Designing a nanobody against a bacterial Hsp20 protein

The target, a bacterial Hsp20/alpha crystallin family protein: MEVDWNPQLDLLESDDKITVKAEVPGIEPKDIDISIDRDMLVIKGEKKHEKEESGERYHRVERSFGSFYRAVRLPGEVDRDKIDAKYTNGVLDITLPKVEADRKKITHVKVH

The starting nanobody: EVQLVESGGGLVQAGGSLRLSCVASGISLNDNNNAWYRQPPGNERDWVATIQGNIPLYADSVKGRFTVSRDNAKNTLYLQMNSLEPEDTATYYCWDKKEDIWGQGTLVTVSS

A model of the two together, with the target as the first chain:
């Protein structure tokens, strides 16, 4: 797969879920693909160029465009049937609930 | 030929619920990228929700209130809309990425 840029992301873990927040600014939701491959969360798609207006010329080009891809290894097993996501203001917010067996483990020792 | 047909729209009071259906013919929705969009009166068509494989993605304005799902056996895309608000008033369209086709739309009117 040809890749032009990689989204920056954070991975957060709590007792019952994994959350991934990825920066994919200026991307139409139809151009974002999210999948799980084995133990990898994959975010991919395309960031399309804006149409140029007549009479414009570039003095500086620093924004990233084209195909994007990012894969991140999940730190535990997730319930694939309950994954969902939200996309707001260029941030992709993915919620991956942990499987029941990986949730909160607390051991209490009685003294007596 | 390839066709998407929406249904389930109507008049509903604020706080109410509706379930929209989009039946595909001539194509399979299985493991495809499908979406719901809406066009409020006098405005541009806005993205609402996408389902890609098993993973739903939502616009911030509808997350927690709307649920997108797909029944591959019935070749049907669904949008369950709860806690409806007057701002949800729009013509709702389904979309298939593979063929880049739209349905004819179903009107949802939410009264205060």
């Amino acid at each position: 797969m040809e890749v032009d840029w990689n989204p920056q992301l954070d991975l957060l873990e709590s007792d019952d879920k994994i959350t991934v927040k990825a920066e994919v600014p200026g991307i139409e939701p139809k151009d974002i693909d999210i999948s799980i491959d084995r133990d990898m969360l994959v975010i991919k798609g395309e960031k399309k160029h804006e149409k140029e207006e007549s009479g414009e010329r570039y003095h500086r080009v620093e924004r990233s465009f084209g195909s994007f891809y990012r894969a991140v290894r999940l730190p535990g097993e997730v319930d694939r049937d309950k994954i969902d996501a939200k996309y707001t203001n260029g941030v992709l917010d993915i919620t991956l609930p942990k499987v029941e067996a990986d949730r909160k483990k607390i051991t209490h020792v009685k003294v007596h | 030929e390839v066709q998407l047909v929406e249904s389930g729209g109507g008049l509903v009071q604020a706080g109410g619920s509706l379930r929209l259906s989009c039946v595909a013919s001539g194509i399979s929705l299985n493991d495809n990228n499908n979406a719901w969009y809406r066009q409020p009166p006098g405005n541009e068509r806005d993205w609402v929700a996408t389902i890609q494989g098993n993973i739903p993605l939502y616009a911030d304005s509808v997350k927690g209130r709307f649920t997108v799902s797909r029944d591959n056996a019935k070749n049907t895309l669904y949008l369950q809309m709860n806690s409806l608000e007057p701002e949800d008033t729009a013509t709702y369209y389904c979309w298939d990425k593979k063929e880049d086709i739209w349905g004819q739309g179903t009107l949802v009117t939410v009264s205060s």

Residues are numbered sequentially along each chain, without antibody numbering. Every structure and outcome here reflects how a prediction model saw the interface, and none was measured in a laboratory.

The site comprised two target strand segments, I32 to S35 and D84 to T88, along with strand residue L92 and loop residues P29, K30 and I83. The binder's CDR2 lay against both segments, its backbone pairing with target A85 and Y87. Binder framework residues D60 and K63 formed salt bridges with target K86 and D84, while framework W47 and CDR3 met the target's P29 and K30 loop. Each design was made from the best so far, called the baseline, and compared with it.

I55V, in CDR2, gave a predicted loss. The binder's isoleucine had rested against target I34, S35 and I83, and with valine the model could not place the binder reliably. Valine keeps the branched shape but is one carbon smaller, so it may have fallen short of this largely hydrophobic patch.

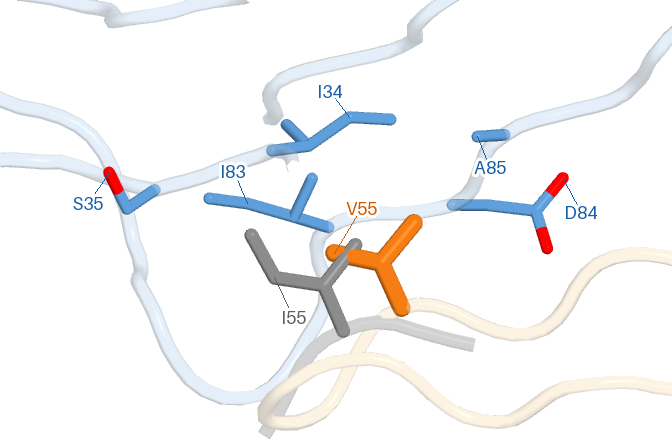
I55V beside target I34, S35 and I83, with the old side chain gray, the new one orange and target residues blue. The close-ups each come from a single predicted structure, whose polar contacts are dashed; only those that persist from model to model count as bonds in the text.

P56V, next along CDR2, was disfavored by the calculation. The proline had touched target D84 and made a backbone hydrogen bond with target A85, whereas the variant had no dependable binding position. Proline restricts backbone rotation, which plausibly held this segment ready for pairing.

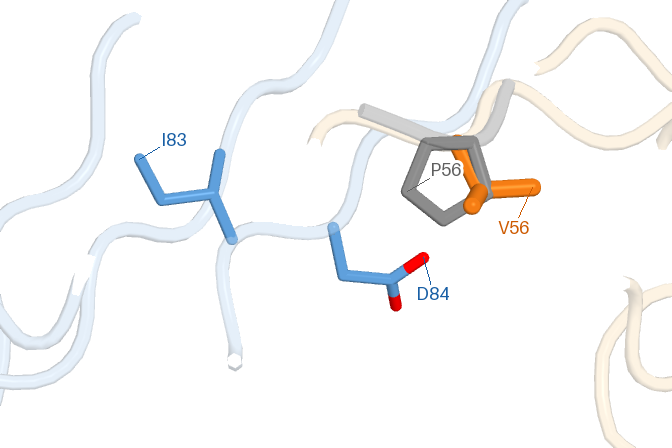
P56V near target I83 and D84.

The CDR2 substitution Y58D was predicted to be deleterious. Binder Y58 had paired through its backbone with target A85 and Y87, and the arrangement became uncertain with aspartate. Aspartate can make the same backbone bonds, but its low preference for strands may have worked against them.

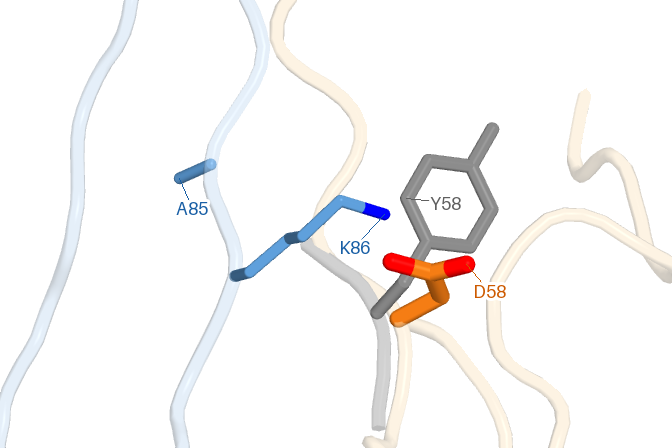
Y58D with target A85 and K86.

With N54G, also in CDR2, came a predicted loss. The asparagine had only grazed target R80, D81 and I83, so lost contacts hardly explained why the complex became poorly defined. Glycine may have made the loop too flexible.

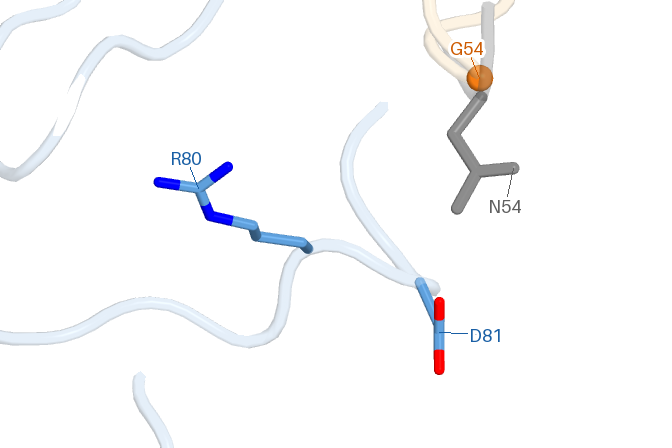
N54G near target R80 and D81.

The calculation disfavored Y58L. The tyrosine's backbone pairing with target A85 and Y87 gave way to an uncertain placement. Leucine is uncharged and comfortable in strands, so charge and strand preference could not be the whole story at this position.

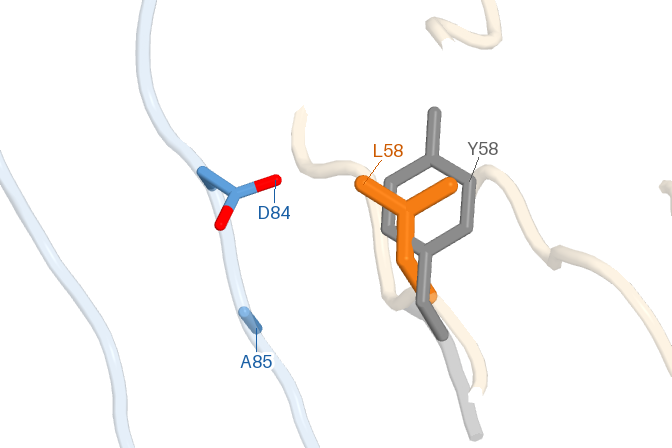
Y58L beside target D84 and A85.

N54Y was predicted to be neutral, and the baseline stayed unchanged. Where asparagine had brushed the target, tyrosine lay against target R80. An aromatic ring can sit well on arginine, but this contact brought no evident benefit. Considered alongside the glycine variant, it suggested that having a side chain here mattered more than its identity.

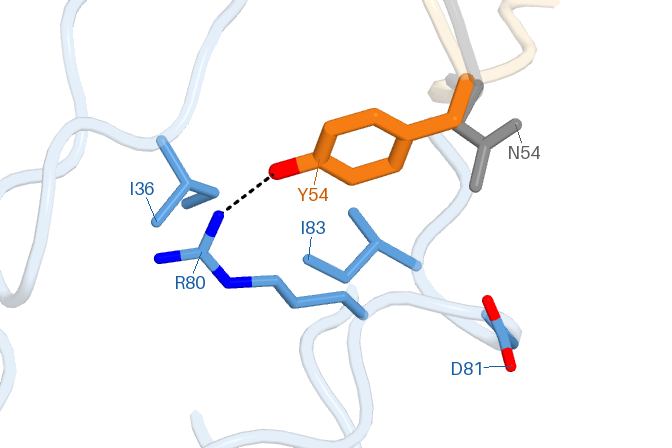
N54Y among target I36, R80, D81 and I83.

N33Q, in CDR1, produced a predicted gain. The binder's asparagine had made only glancing contact with target K30, I32 and D33. Glutamine, one methylene longer, hydrogen-bonded to the backbone of target I32, and that reach may have outweighed the accompanying loss of the salt bridge between binder K97 and target D33. The N33Q design became the baseline.

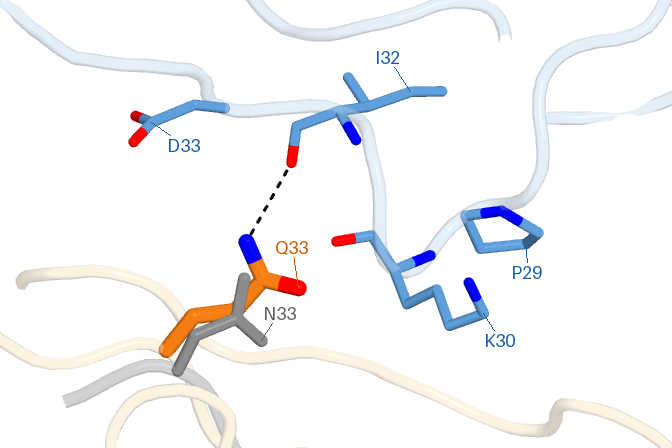
N33Q with target P29, K30, I32 and D33.

Q52N, in CDR2, was predicted to be deleterious. Binder Q52 had lain against target D33 and I34 and hydrogen-bonded to the I34 backbone. With asparagine, the model settled on no clear complex. The amide remained, but its shorter tether probably could not deliver it to the same partner.

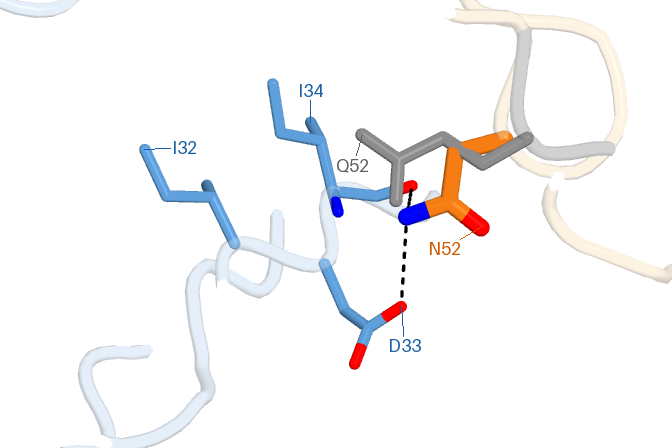
Q52N beside target I32, D33 and I34.

Y58K registered a predicted loss. The lysine kept the backbone pairing with target A85 and Y87 and added a salt bridge to target D84, but binder K63 lost its own bridge to that aspartate. In effect, one lysine replaced another as the partner of D84, perhaps leaving nothing to compensate for removing the ring.

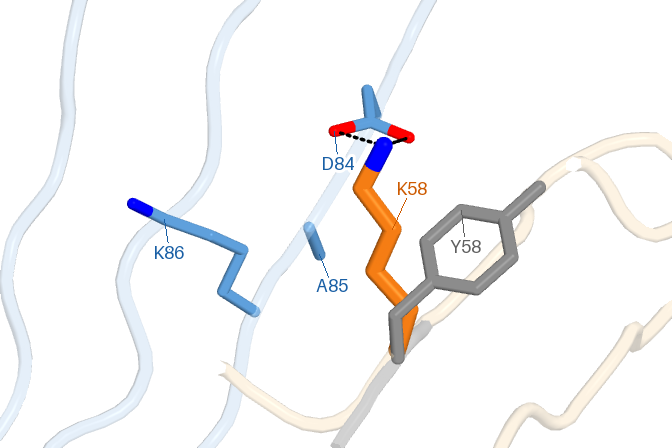
Y58K with target D84, A85 and K86.

For Y58V, the predicted loss was large. No trustworthy placement emerged to preserve the pairing with target A85 and Y87, although valine readily forms strands. Acidic, basic and aliphatic replacements had now all fallen below tyrosine. Its backbone contacts did not explain this preference, though the ring may have supported the binder's local structure.

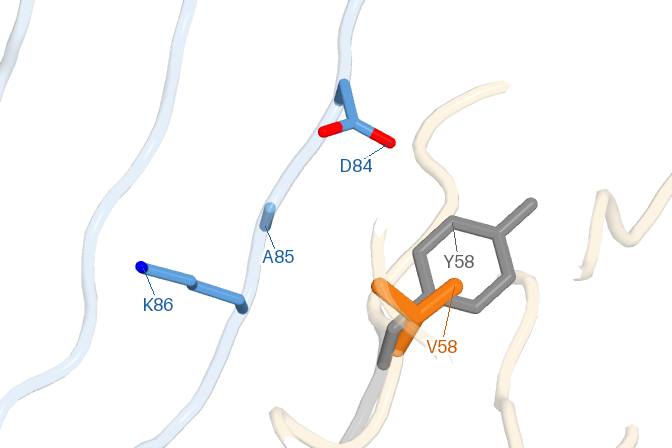
Y58V alongside target D84, A85 and K86.

Q52E was strongly disfavored by the calculation. The glutamine's contacts with target D33 and I34 were replaced by an ill-defined interface. Glutamate has the same length, but it cannot ordinarily donate a hydrogen bond and would put negative charge near target D33. Both variants at this position pointed to a need for a neutral amide with sufficient reach.

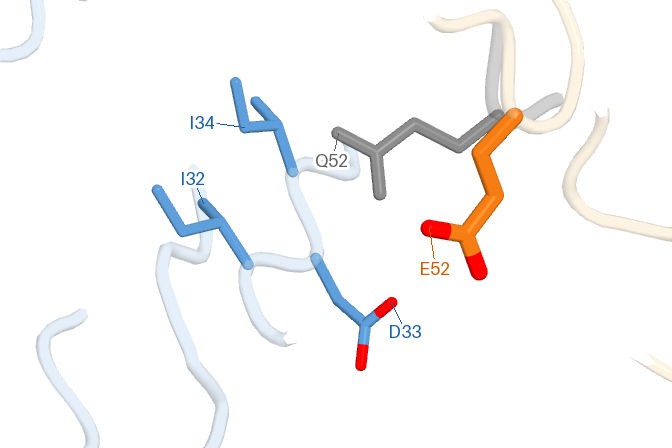
Q52E near target I32, D33 and I34.

In CDR3, K97Y brought a large predicted loss. Binder K97 had hydrogen-bonded to the backbone of target K30, and the tyrosine variant could not be positioned with confidence. A rigid ring is probably a poor substitute for a flexible chain presenting an ammonium group to a backbone carbonyl.

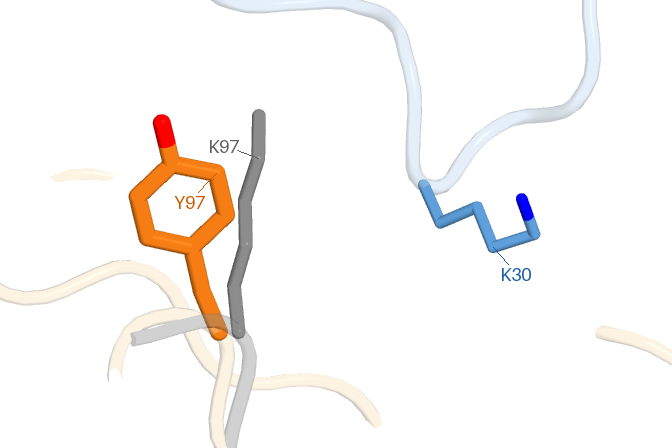
K97Y, laid onto the earlier design's pose, with target K30.

L57Y, in CDR2, was predicted to be highly deleterious. The leucine had nestled against target A85, K86 and Y87, while tyrosine left the binding arrangement unresolved. The larger, polar-tipped ring may have crowded a space suited to a compact hydrocarbon side chain.

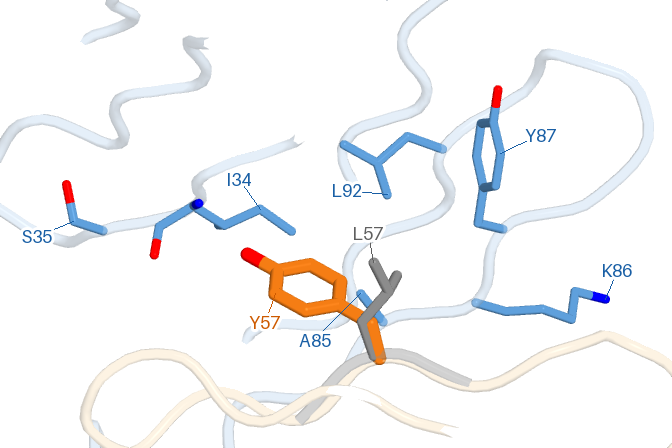
L57Y, laid onto the earlier design's pose, among target I34, S35, A85, K86, Y87 and L92.

Q33R, in CDR1, was disfavored by the calculation. In place of glutamine's hydrogen bond to target I32, arginine bonded to the backbone of target K30 and lay against target D33, forming a salt bridge. Meanwhile, binder K97 lost its bond to K30. The arginine apparently took over a partner that was already satisfied, which may explain why attractive new contacts did not pay.

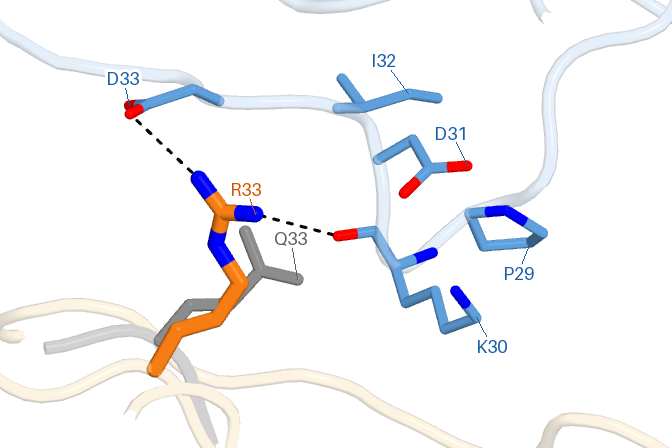
Q33R with target P29, K30, D31, I32 and D33.

The CDR2 substitution L57I was predicted to be beneficial. Leucine had contacted target A85, K86 and Y87, whereas isoleucine touched target I34 and A85, spanning both strand segments. The two side chains are the same size, so the advantage probably lay in shape, with branching nearer the backbone suiting this hydrophobic spot. L57I joined N33Q in the baseline.

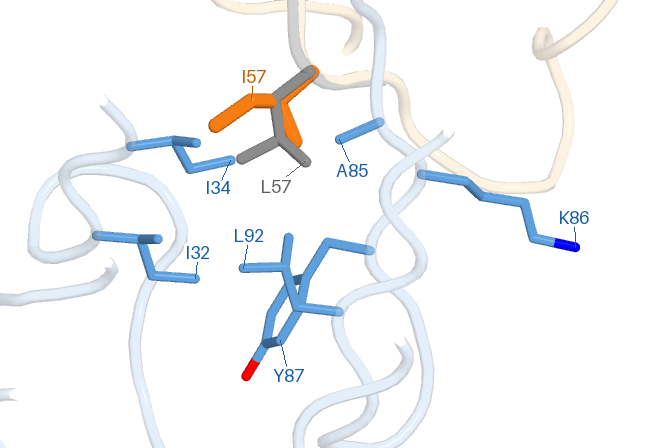
L57I among target I32, I34, A85, K86, Y87 and L92.

A large predicted loss followed K97E in CDR3. The lysine's hydrogen bond to the backbone of target K30 had no reliable counterpart, because the variant's placement was uncertain. Glutamate offers no side-chain donor for a carbonyl. Since neutral tyrosine had also fared badly, the position seemed to prefer a long, positively charged donor.

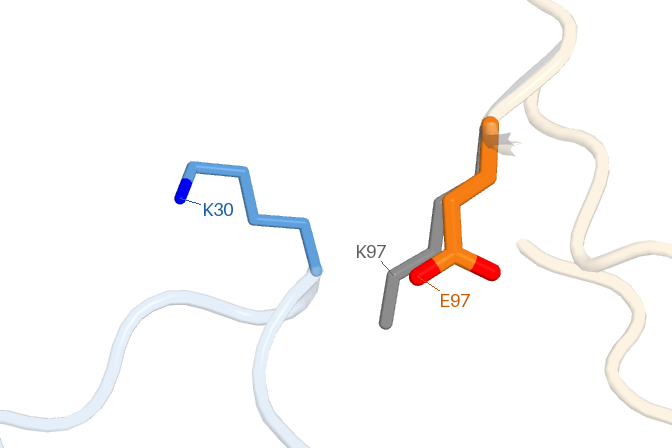
K97E, laid onto the earlier design's pose, with target K30.

G53N, in CDR2, yielded a large predicted gain. Glycine had made no consistent contact with the target, but asparagine hydrogen-bonded to target D33 and to the backbone of target I34. A small amide can both donate and accept, which probably suited these exposed polar groups next to binder Q52. The substitution was kept.

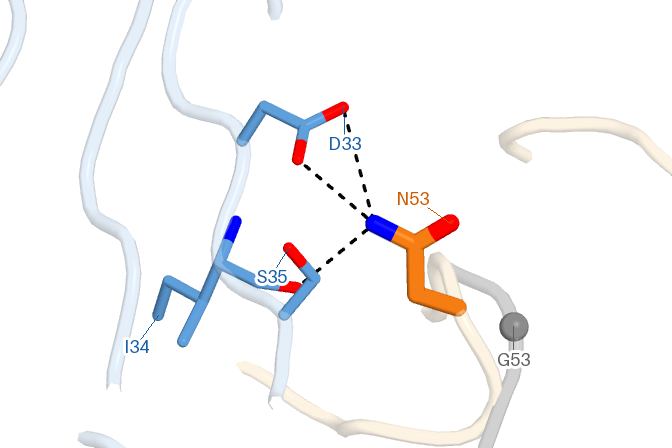
G53N beside target D33, I34 and S35.

The best design overall combined N33Q, G53N and L57I. It showed a large predicted gain over the start, and its interface was modelled with confidence. In this complex, binder Q33 rested against target K30, and its earlier hydrogen bond to target I32 was no longer evident.

Its sequence: EVQLVESGGGLVQAGGSLRLSCVASGISLNDNQNAWYRQPPGNERDWVATIQNNIPIYADSVKGRFTVSRDNAKNTLYLQMNSLEPEDTATYYCWDKKEDIWGQGTLVTVSS

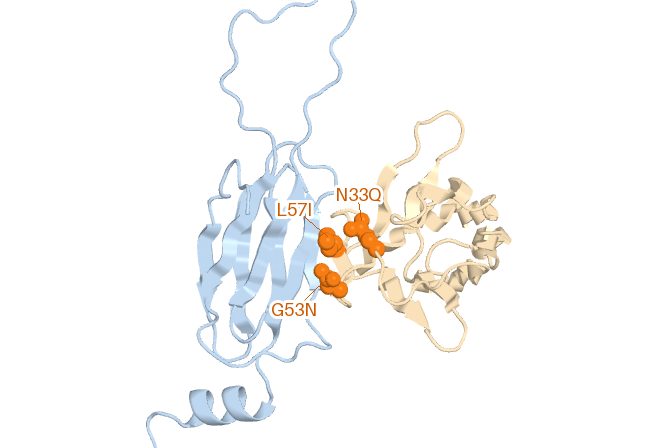
The whole final complex, with the target pale blue, the binder pale orange and side chains that differ from the start as orange spheres.

For this target, the predictions favored a binder whose CDR2 carried most of the interface. Binder P56 and Y58 paired by backbone with target A85 and Y87, and both were preferred to every replacement tried. Isoleucines at binder positions 55 and 57 covered the hydrophobic surface around target I34, I83 and A85. The neutral amides of binder Q52 and N53 engaged target D33 and the I34 backbone. At the target's K30 loop, the preferred binder residues were glutamine at 33 and lysine at 97. Binder W47, W95, D60 and K63 kept their packing or salt bridges, but were never varied, so their importance remained untested.

The predictions argued against shortening binder residues 52 or 55, placing a bulky ring at 57 or 97, putting an acid at 52, 58 or 97, and using glycine at 54, where tyrosine was tolerated. They also disfavored new positive charges at 33 and 58, which displaced existing binder contacts, so a new interaction had to be weighed against whatever it took from a neighbor.